Nanobody substitutions against the prophage damage-inducible protein

The target is the prophage damage-inducible protein: MKVELTIDRTKKLPDGAVPALEKELLKRLNNQYENCSLIIRRAGSDGLSVFGGDKDDKKQIEKDPSGNLGKR

The starting nanobody, numbered sequentially along the chain: QVQLVETGGGLVQAGGSLRLSCVASGGSSIILEMGWFRQAPGKERDFVAGINVLVGFTYYQDSVKGRFTISRDNAKNTVYLQMNSLKPEDTAVYYCKAQLISLRPRPTLYDVWGRGTLVTVSS

Folding the sequences together gives this model.
């Protein structure tokens, strides 16, 4: 199973934040799922996508009013 | 299902301080971020402060930097907003928000909102 987390580009993150988050989140996912891989990318909005052998339609589930946890 | 409960709102004079708490409970999930938004009458809900609860990074709206401090207690799934040097323009309903990954049956990203707590700052 492959998981992709996108983080809104407007969210200002310190250097090393993405690698640190990747390490911690992958650890938590591997406690729940076998052979999980994780990619974190910067994108136009926060989101989560899941890819695997199973049929899975995981898509972004977001409701972003203006001024959310990250600027757009 | 995860629920967020805010406490600590109330009436305070300008220049005073309040501490808000937001407790997350319920559900099997990974909480990625928690934060605070506020809504003044006739305005849209505005971001105030946020924290990545896994690694501890904090974020602030410019208008509250230096006055407000967000912090976490991961053992209790709780975040705090320490609000100092309060001004009448800080008057609003303050909402806690969490961004989380639900683990069942597969990873899914959710936002969860609390019901809000009223903060009134008088002159």
């Amino acid at each position: 199973m492959k998981v992709e987390l996108t983080i809104d580009r407007t969210k200002k993150l310190p250097d090393g934040a993405v690698p640190a988050l990747e390490k911690e989140l992958l650890k938590r996912l591997n406690n729940q799922y076998e052979n999980c891989s994780l990619i974190i990318r910067r994108a136009g909005s926060d989101g989560l996508s899941v890819f695997g052998g199973d049929k899975d339609d995981k898509k972004q589930i977001e409701k972003d009013p203006s001024g959310n946890l990250g600027k757009r | 299902q995860v629920q967020l409960v805010e406490t600590g709102g109330g009436l305070v004079q300008a220049g005073g301080s309040l501490r808000l708490s937001c407790v997350a409970s319920g559900g099997s999930s990974i909480i990625l971020e928690m934060g605070w938004f506020r809504q003044a009458p006739g305005k849209e809900r505005d971001f105030v402060a946020g924290i990545n609860v896994l690694v501890g990074f904090t974020y602030y709206q410019d208008s509250v930097k230096g006055r407000f401090t967000i912090s976490r207690d991961n053992a209790k799934n709780t975040v705090y907003l320490q609000m100092n040097s309060l001004k009448p323009e800080d008057t609003a309903v303050y909402y806690c928000k969490a961004q989380l990954i639900s683990l069942r049956p597969r990873p899914t990203l959710y936002d969860v909102w609390g019901r809000g707590t009223l903060v009134t700052v008088s002159s």

All structures and binding outcomes here are computed predictions, not measurements.

The first design combines L103K and R104K in CDR3, and it ranks higher than the start. K103 gives up leucine's packing against target Q32 and its backbone hydrogen bond to target Y33, but binder S102 and K104 now bond to Y33. The pose shifts, and binder R106 finds the backbone of target V50. Neither substitution can be credited alone, and both enter the baseline.

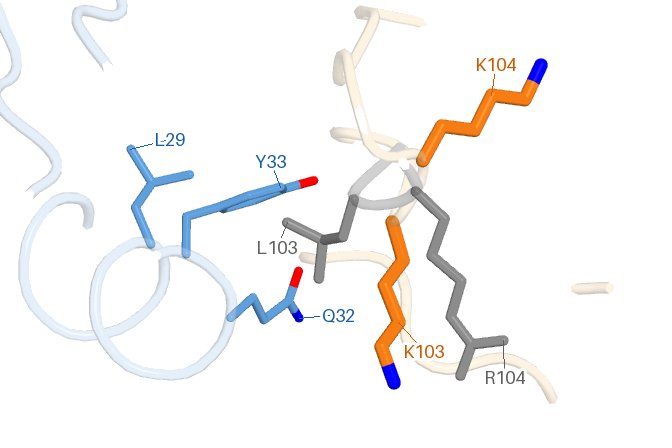
L103K and R104K near target L29, Q32 and Y33, with old side chains gray, new ones orange and target residues blue. In every panel, a dashed line is a polar contact in that particular model; the text counts only contacts that most of the models share.

With I101L in CDR3, predicted affinity is lower. Isoleucine touches target L25 and L48, whereas leucine keeps only L48, and binder L32 loses target L5. The two side chains are equally large and greasy, so the position of the branch probably matters. I101 stays.

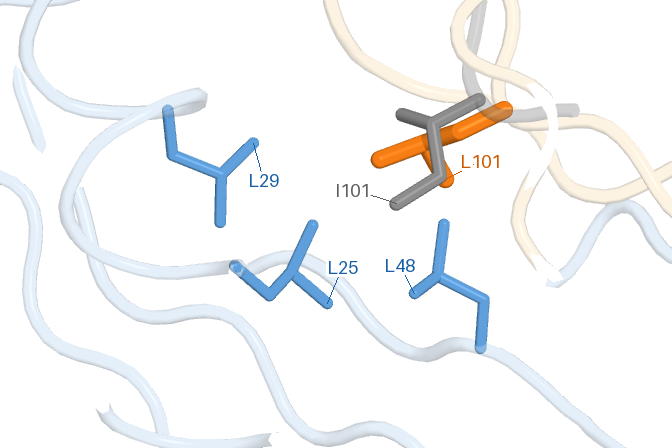
I101L beside target L25, L29 and L48.

L109S with D111H, both in CDR3, is predicted to destabilize the complex. Serine meets target L48 but abandons leucine's contacts with D46, G47 and K63, while histidine loses aspartate's salt bridge to K63. The pose moves, and binder Q99 no longer bonds to target D46. Either substitution could be responsible, and neither is kept.

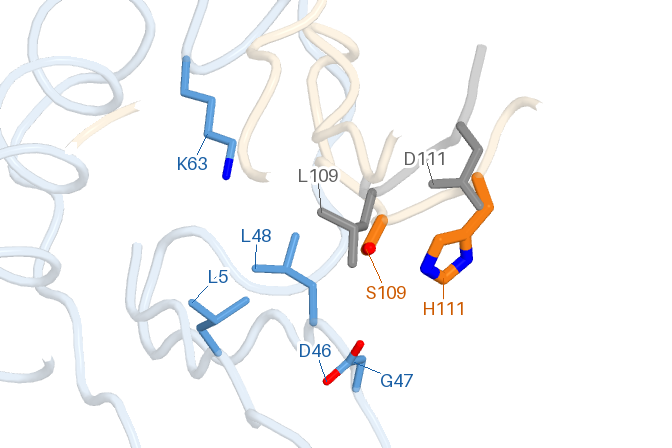
L109S and D111H with target L5, D46, G47, L48 and K63.

The modelled interface improves with N52Y in CDR2. Asparagine only grazes target L21, but tyrosine lies against I7, K11, L13 and L21 and hydrogen-bonds to K11. A large ring with a polar tip seems well suited to this underfilled hydrophobic patch edged by a lysine. Y52 joins the baseline.

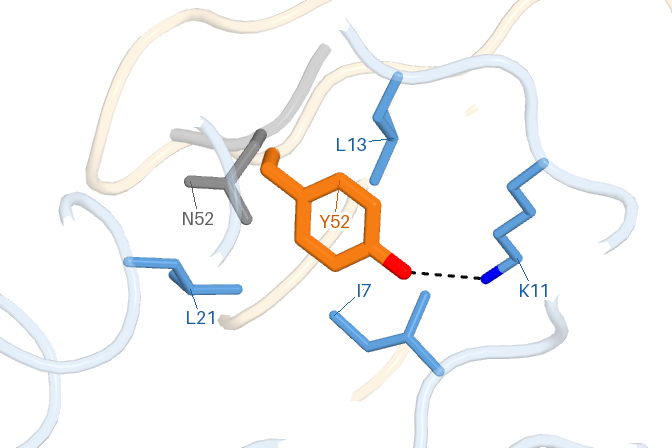
N52Y among target I7, K11, L13 and L21.

Pairing I30V in CDR1 with L54Y in CDR2 is predicted to impair binding severely. The shorter valine loses target L25 and Q32, and tyrosine loses L21 and L25, retaining only the charged E24 and R28. The pose shifts too. Both substitutions give up the helix's leucines, a likely reason for the drop, and the baseline stands.

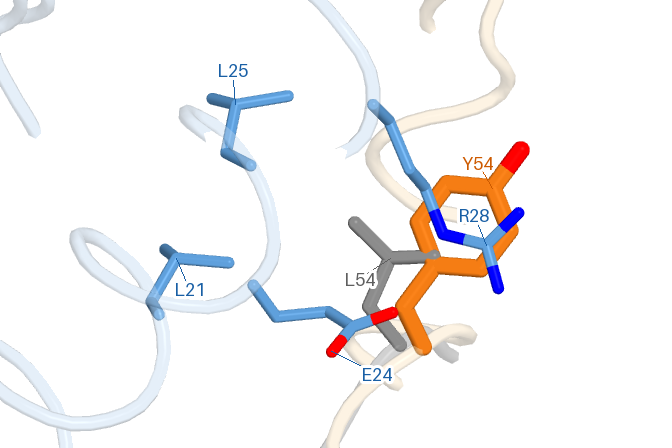
L54Y beside target L21, E24, L25 and R28.

Y52H in CDR2 with R106S in CDR3 ranks far lower. Histidine keeps only target L13 from tyrosine's patch, and serine loses arginine's packing and backbone hydrogen bond at target V50. The smaller, more polar ring plausibly fills the patch poorly, though this design, whose pose also changes, cannot separate the two effects. Both are discarded.

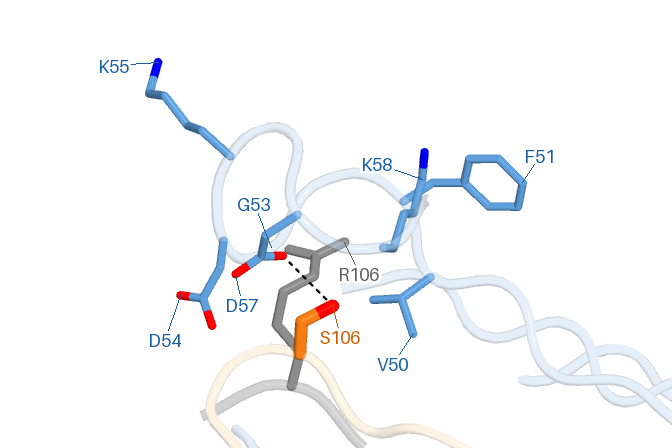
R106S near target V50, F51, D54, D57 and K58.

E33T in CDR1 together with K103L in CDR3 is predicted to stabilize the complex. Threonine has no lasting target contact, so glutamate's salt bridge to target K11 disappears, but so does its likely repulsion from target D46. The restored L103 still touches target Q32 and takes back the Y33 backbone bond from binder K104. Either change may supply the gain, and the pair becomes part of the baseline.

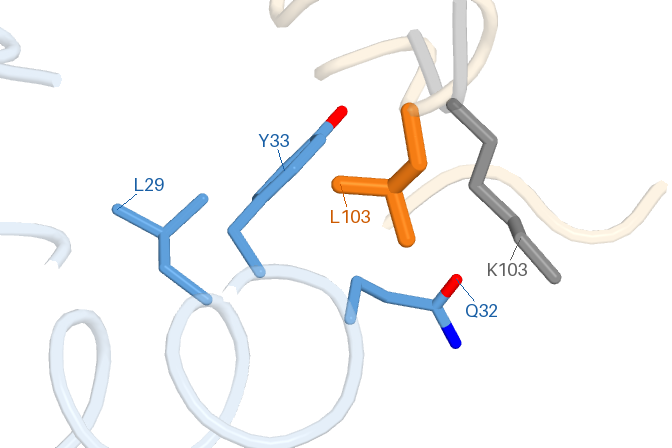
K103L beside target L29, Q32 and Y33.

R106S with Y110R, both in CDR3, leaves predicted affinity about the same. Serine drops the hydrogen bond that arginine now makes to the backbone of target G52, and position 110 stays clear of the target with either residue. R106 thus looks dispensable here, hinting that Y52H drove the earlier drop. The baseline is unchanged.

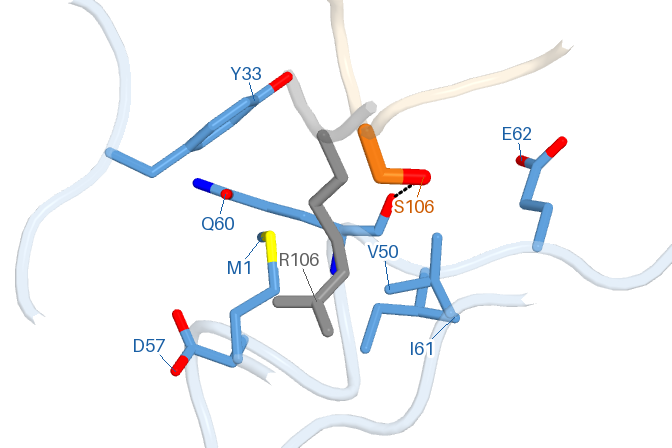
R106S near target Y33, V50, D57 and I61.

The modelled interface deteriorates with Y59F in CDR2 and K97F in CDR3. Phenylalanine 59 touches target K11 and L13 just as tyrosine does, and position 97 loses only a glancing approach to target K71 and R72. These contacts do not explain the result. Neither substitution is retained.

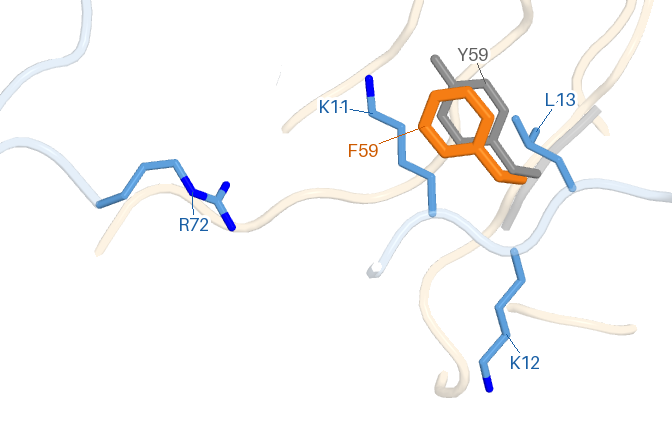
Y59F with target K11, K12, L13 and R72.

V55S alone, in CDR2, ranks lower. Valine rests on target A20, L21 and E24, but serine reaches only A20. A small polar side chain presumably covers too little of this helix face, so V55 remains.

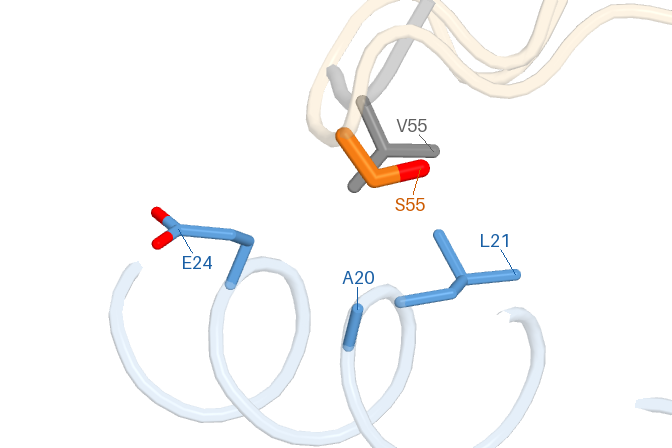
V55S against target A20, L21 and E24.

With Q99R and P105R in CDR3, the ranking is essentially level. R99 turns glutamine's hydrogen bond to target D46 into a salt bridge and also reaches L69 and the G70 backbone. R105, like proline, only skims the target. The new polar contacts may just repay the cost of shedding water, and the baseline holds.

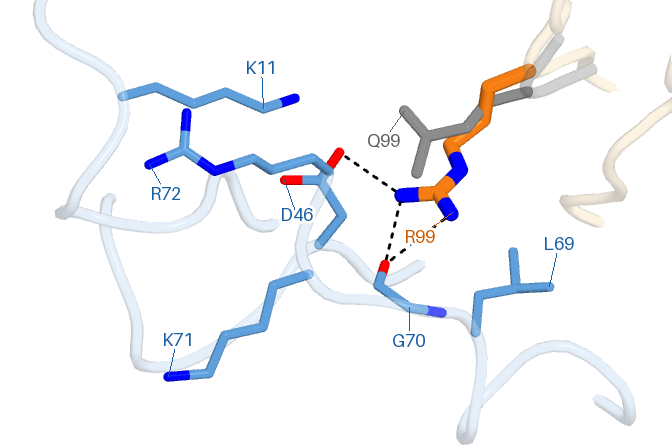
Q99R near target K11, D46, L69 and G70.

Predicted affinity is much lower for Y52E with F57L, both in CDR2. Glutamate forms a salt bridge with target K11 but leaves I7, L13 and L21. Leucine keeps target P14 while losing A17 and A20. A charge pair apparently cannot replace the surface these rings cover, and both aromatics stay.

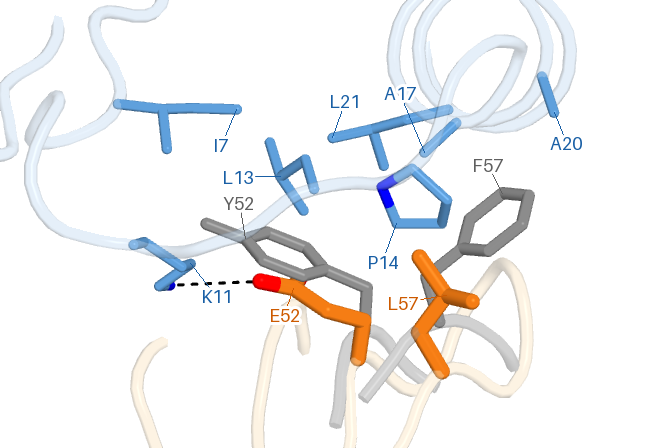
Y52E and F57L with target I7, K11, L13, P14, A17, A20 and L21.

Y59N in CDR2 plus L103D in CDR3 is predicted to impair binding. Asparagine trades packing against target K11 and L13 for a hydrogen bond to the K12 backbone, and aspartate trades target Q32 and Y33 for a salt bridge with K58. Binder Y52 also loses target K11. Polar contacts again seem a poor exchange for packing, and the pair is dropped.

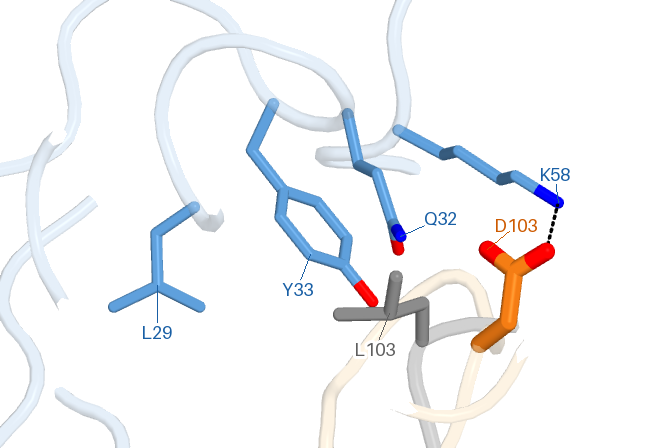
L103D near target L29, Q32, Y33 and K58.

The modelled interface deteriorates sharply with I30A in CDR1 and L109Y in CDR3. Alanine no longer reaches target L25 or R28, while tyrosine keeps target G47 and L48 and adds D46. Binder L54 also loses target L21 and L25, and binder Y52 loses I7. Shortening position 30 is the likelier cause, although the bulkier Y109 may contribute. Neither is adopted.

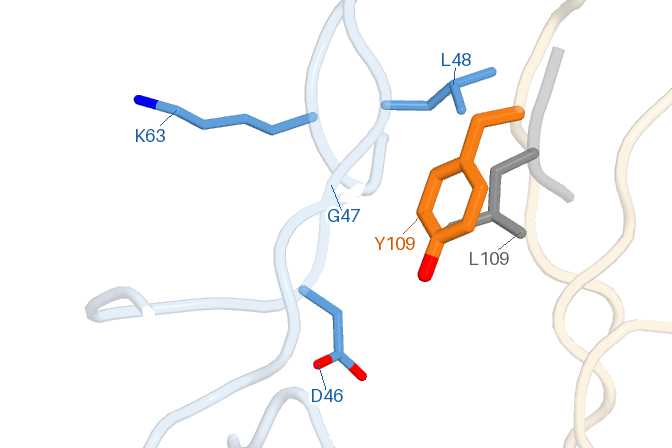
L109Y beside target D46, G47, L48 and K63.

Y52N with Y59L, both in CDR2, is predicted to destabilize the complex greatly. Asparagine returns to merely brushing target L21, undoing the earlier gain, and leucine leaves target K11 and L13 for a faint touch on K12. With both rings gone, that target loop loses much of its cover. The baseline keeps its tyrosines.

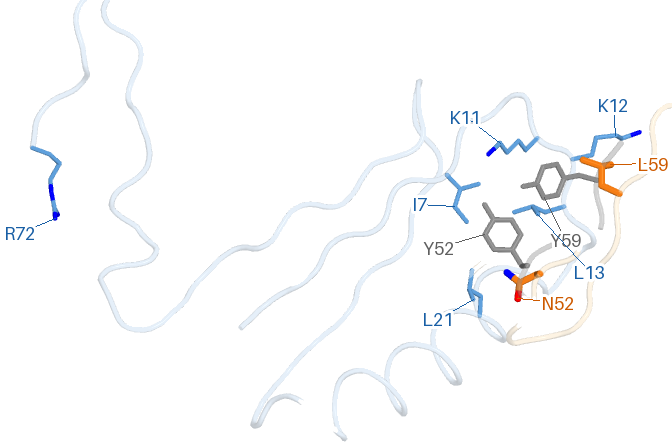
Y52N and Y59L with target I7, K11, K12, L13 and L21.

Y52W in CDR2 with Y110D in CDR3 ranks about level with the baseline. Although the pose shifts, tryptophan covers the same target I7, K11, L13 and L21, hydrogen-bonding to the K12 backbone instead of K11. Position 110 still makes no stable contact. A large aromatic at 52 appears to matter more than the particular hydrogen bond, and the baseline carries on.

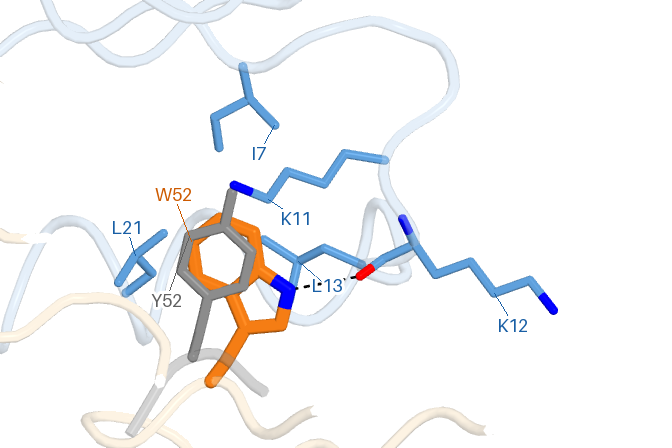
Y52W among target I7, K11, K12, L13 and L21.

For F57E in CDR2 with L103F in CDR3, predicted affinity is far lower. Glutamate loses target A20 and places a charge against the nonpolar L13, P14 and A17, whereas F103 preserves leucine's contacts and adds packing with target Y33. The pose shifts, and binder L32, V55 and Y59 all lose contacts. The poorly matched charge is the more plausible cause, and both substitutions are set aside.

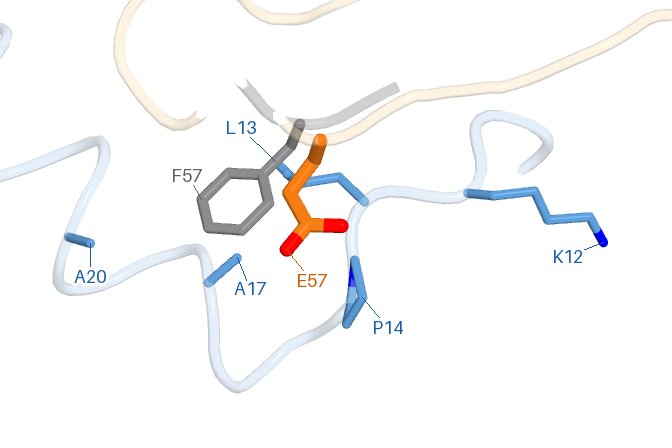
F57E near target K12, L13, P14, A17 and A20.

L109M in CDR3 leaves predicted binding practically unchanged. Methionine keeps target G47 and L48 and adds D46, suggesting that a flexible hydrophobic side chain of similar size serves equally well. L109 stays.

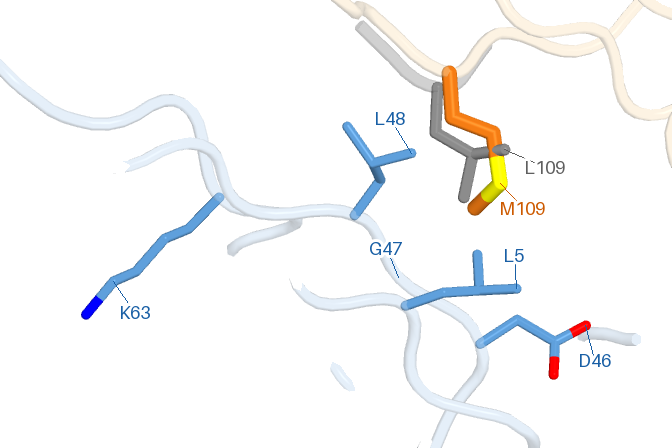
L109M beside target L5, D46, G47, L48 and K63.

The best design overall carries E33T, N52Y and R104K, with position 103 back at leucine. It ranks far higher than the start, and its interface is predicted with confidence.

Its sequence is: QVQLVETGGGLVQAGGSLRLSCVASGGSSIILTMGWFRQAPGKERDFVAGIYVLVGFTYYQDSVKGRFTISRDNAKNTVYLQMNSLKPEDTAVYYCKAQLISLKPRPTLYDVWGRGTLVTVSS

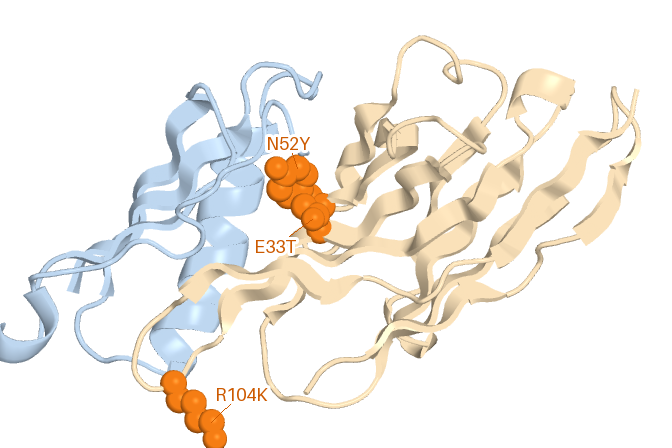
The final complex, with the target pale blue, the binder pale orange and the side chains that differ from the start as orange spheres.

For this target, the predictions favor broad, closely fitted hydrophobic coverage. The clearest preference is a large aromatic at binder position 52, tyrosine or tryptophan, over target I7, K11, L13 and L21. Binder F57 and Y59 extend that cover around the same target loop, though they were only changed in pairs. The target helix from A20 to R28 is best met by the aliphatic I30, L54, V55 and I101, with single substitutions supporting valine at 55 and isoleucine at 101. Binder L32 adds contact with target L5 and L21.

In CDR3, the favored design places L103 at target Q32 and Y33, P107 at target M1, Y33 and V50, and Q99 at target D46. Leucine or methionine suits position 109 near target G47 and L48, while 105, 106 and 110 look permissive. The predictions argue against shrinking the hydrophobic contact residues, putting charge on nonpolar patches, or giving up packing to gain a salt bridge.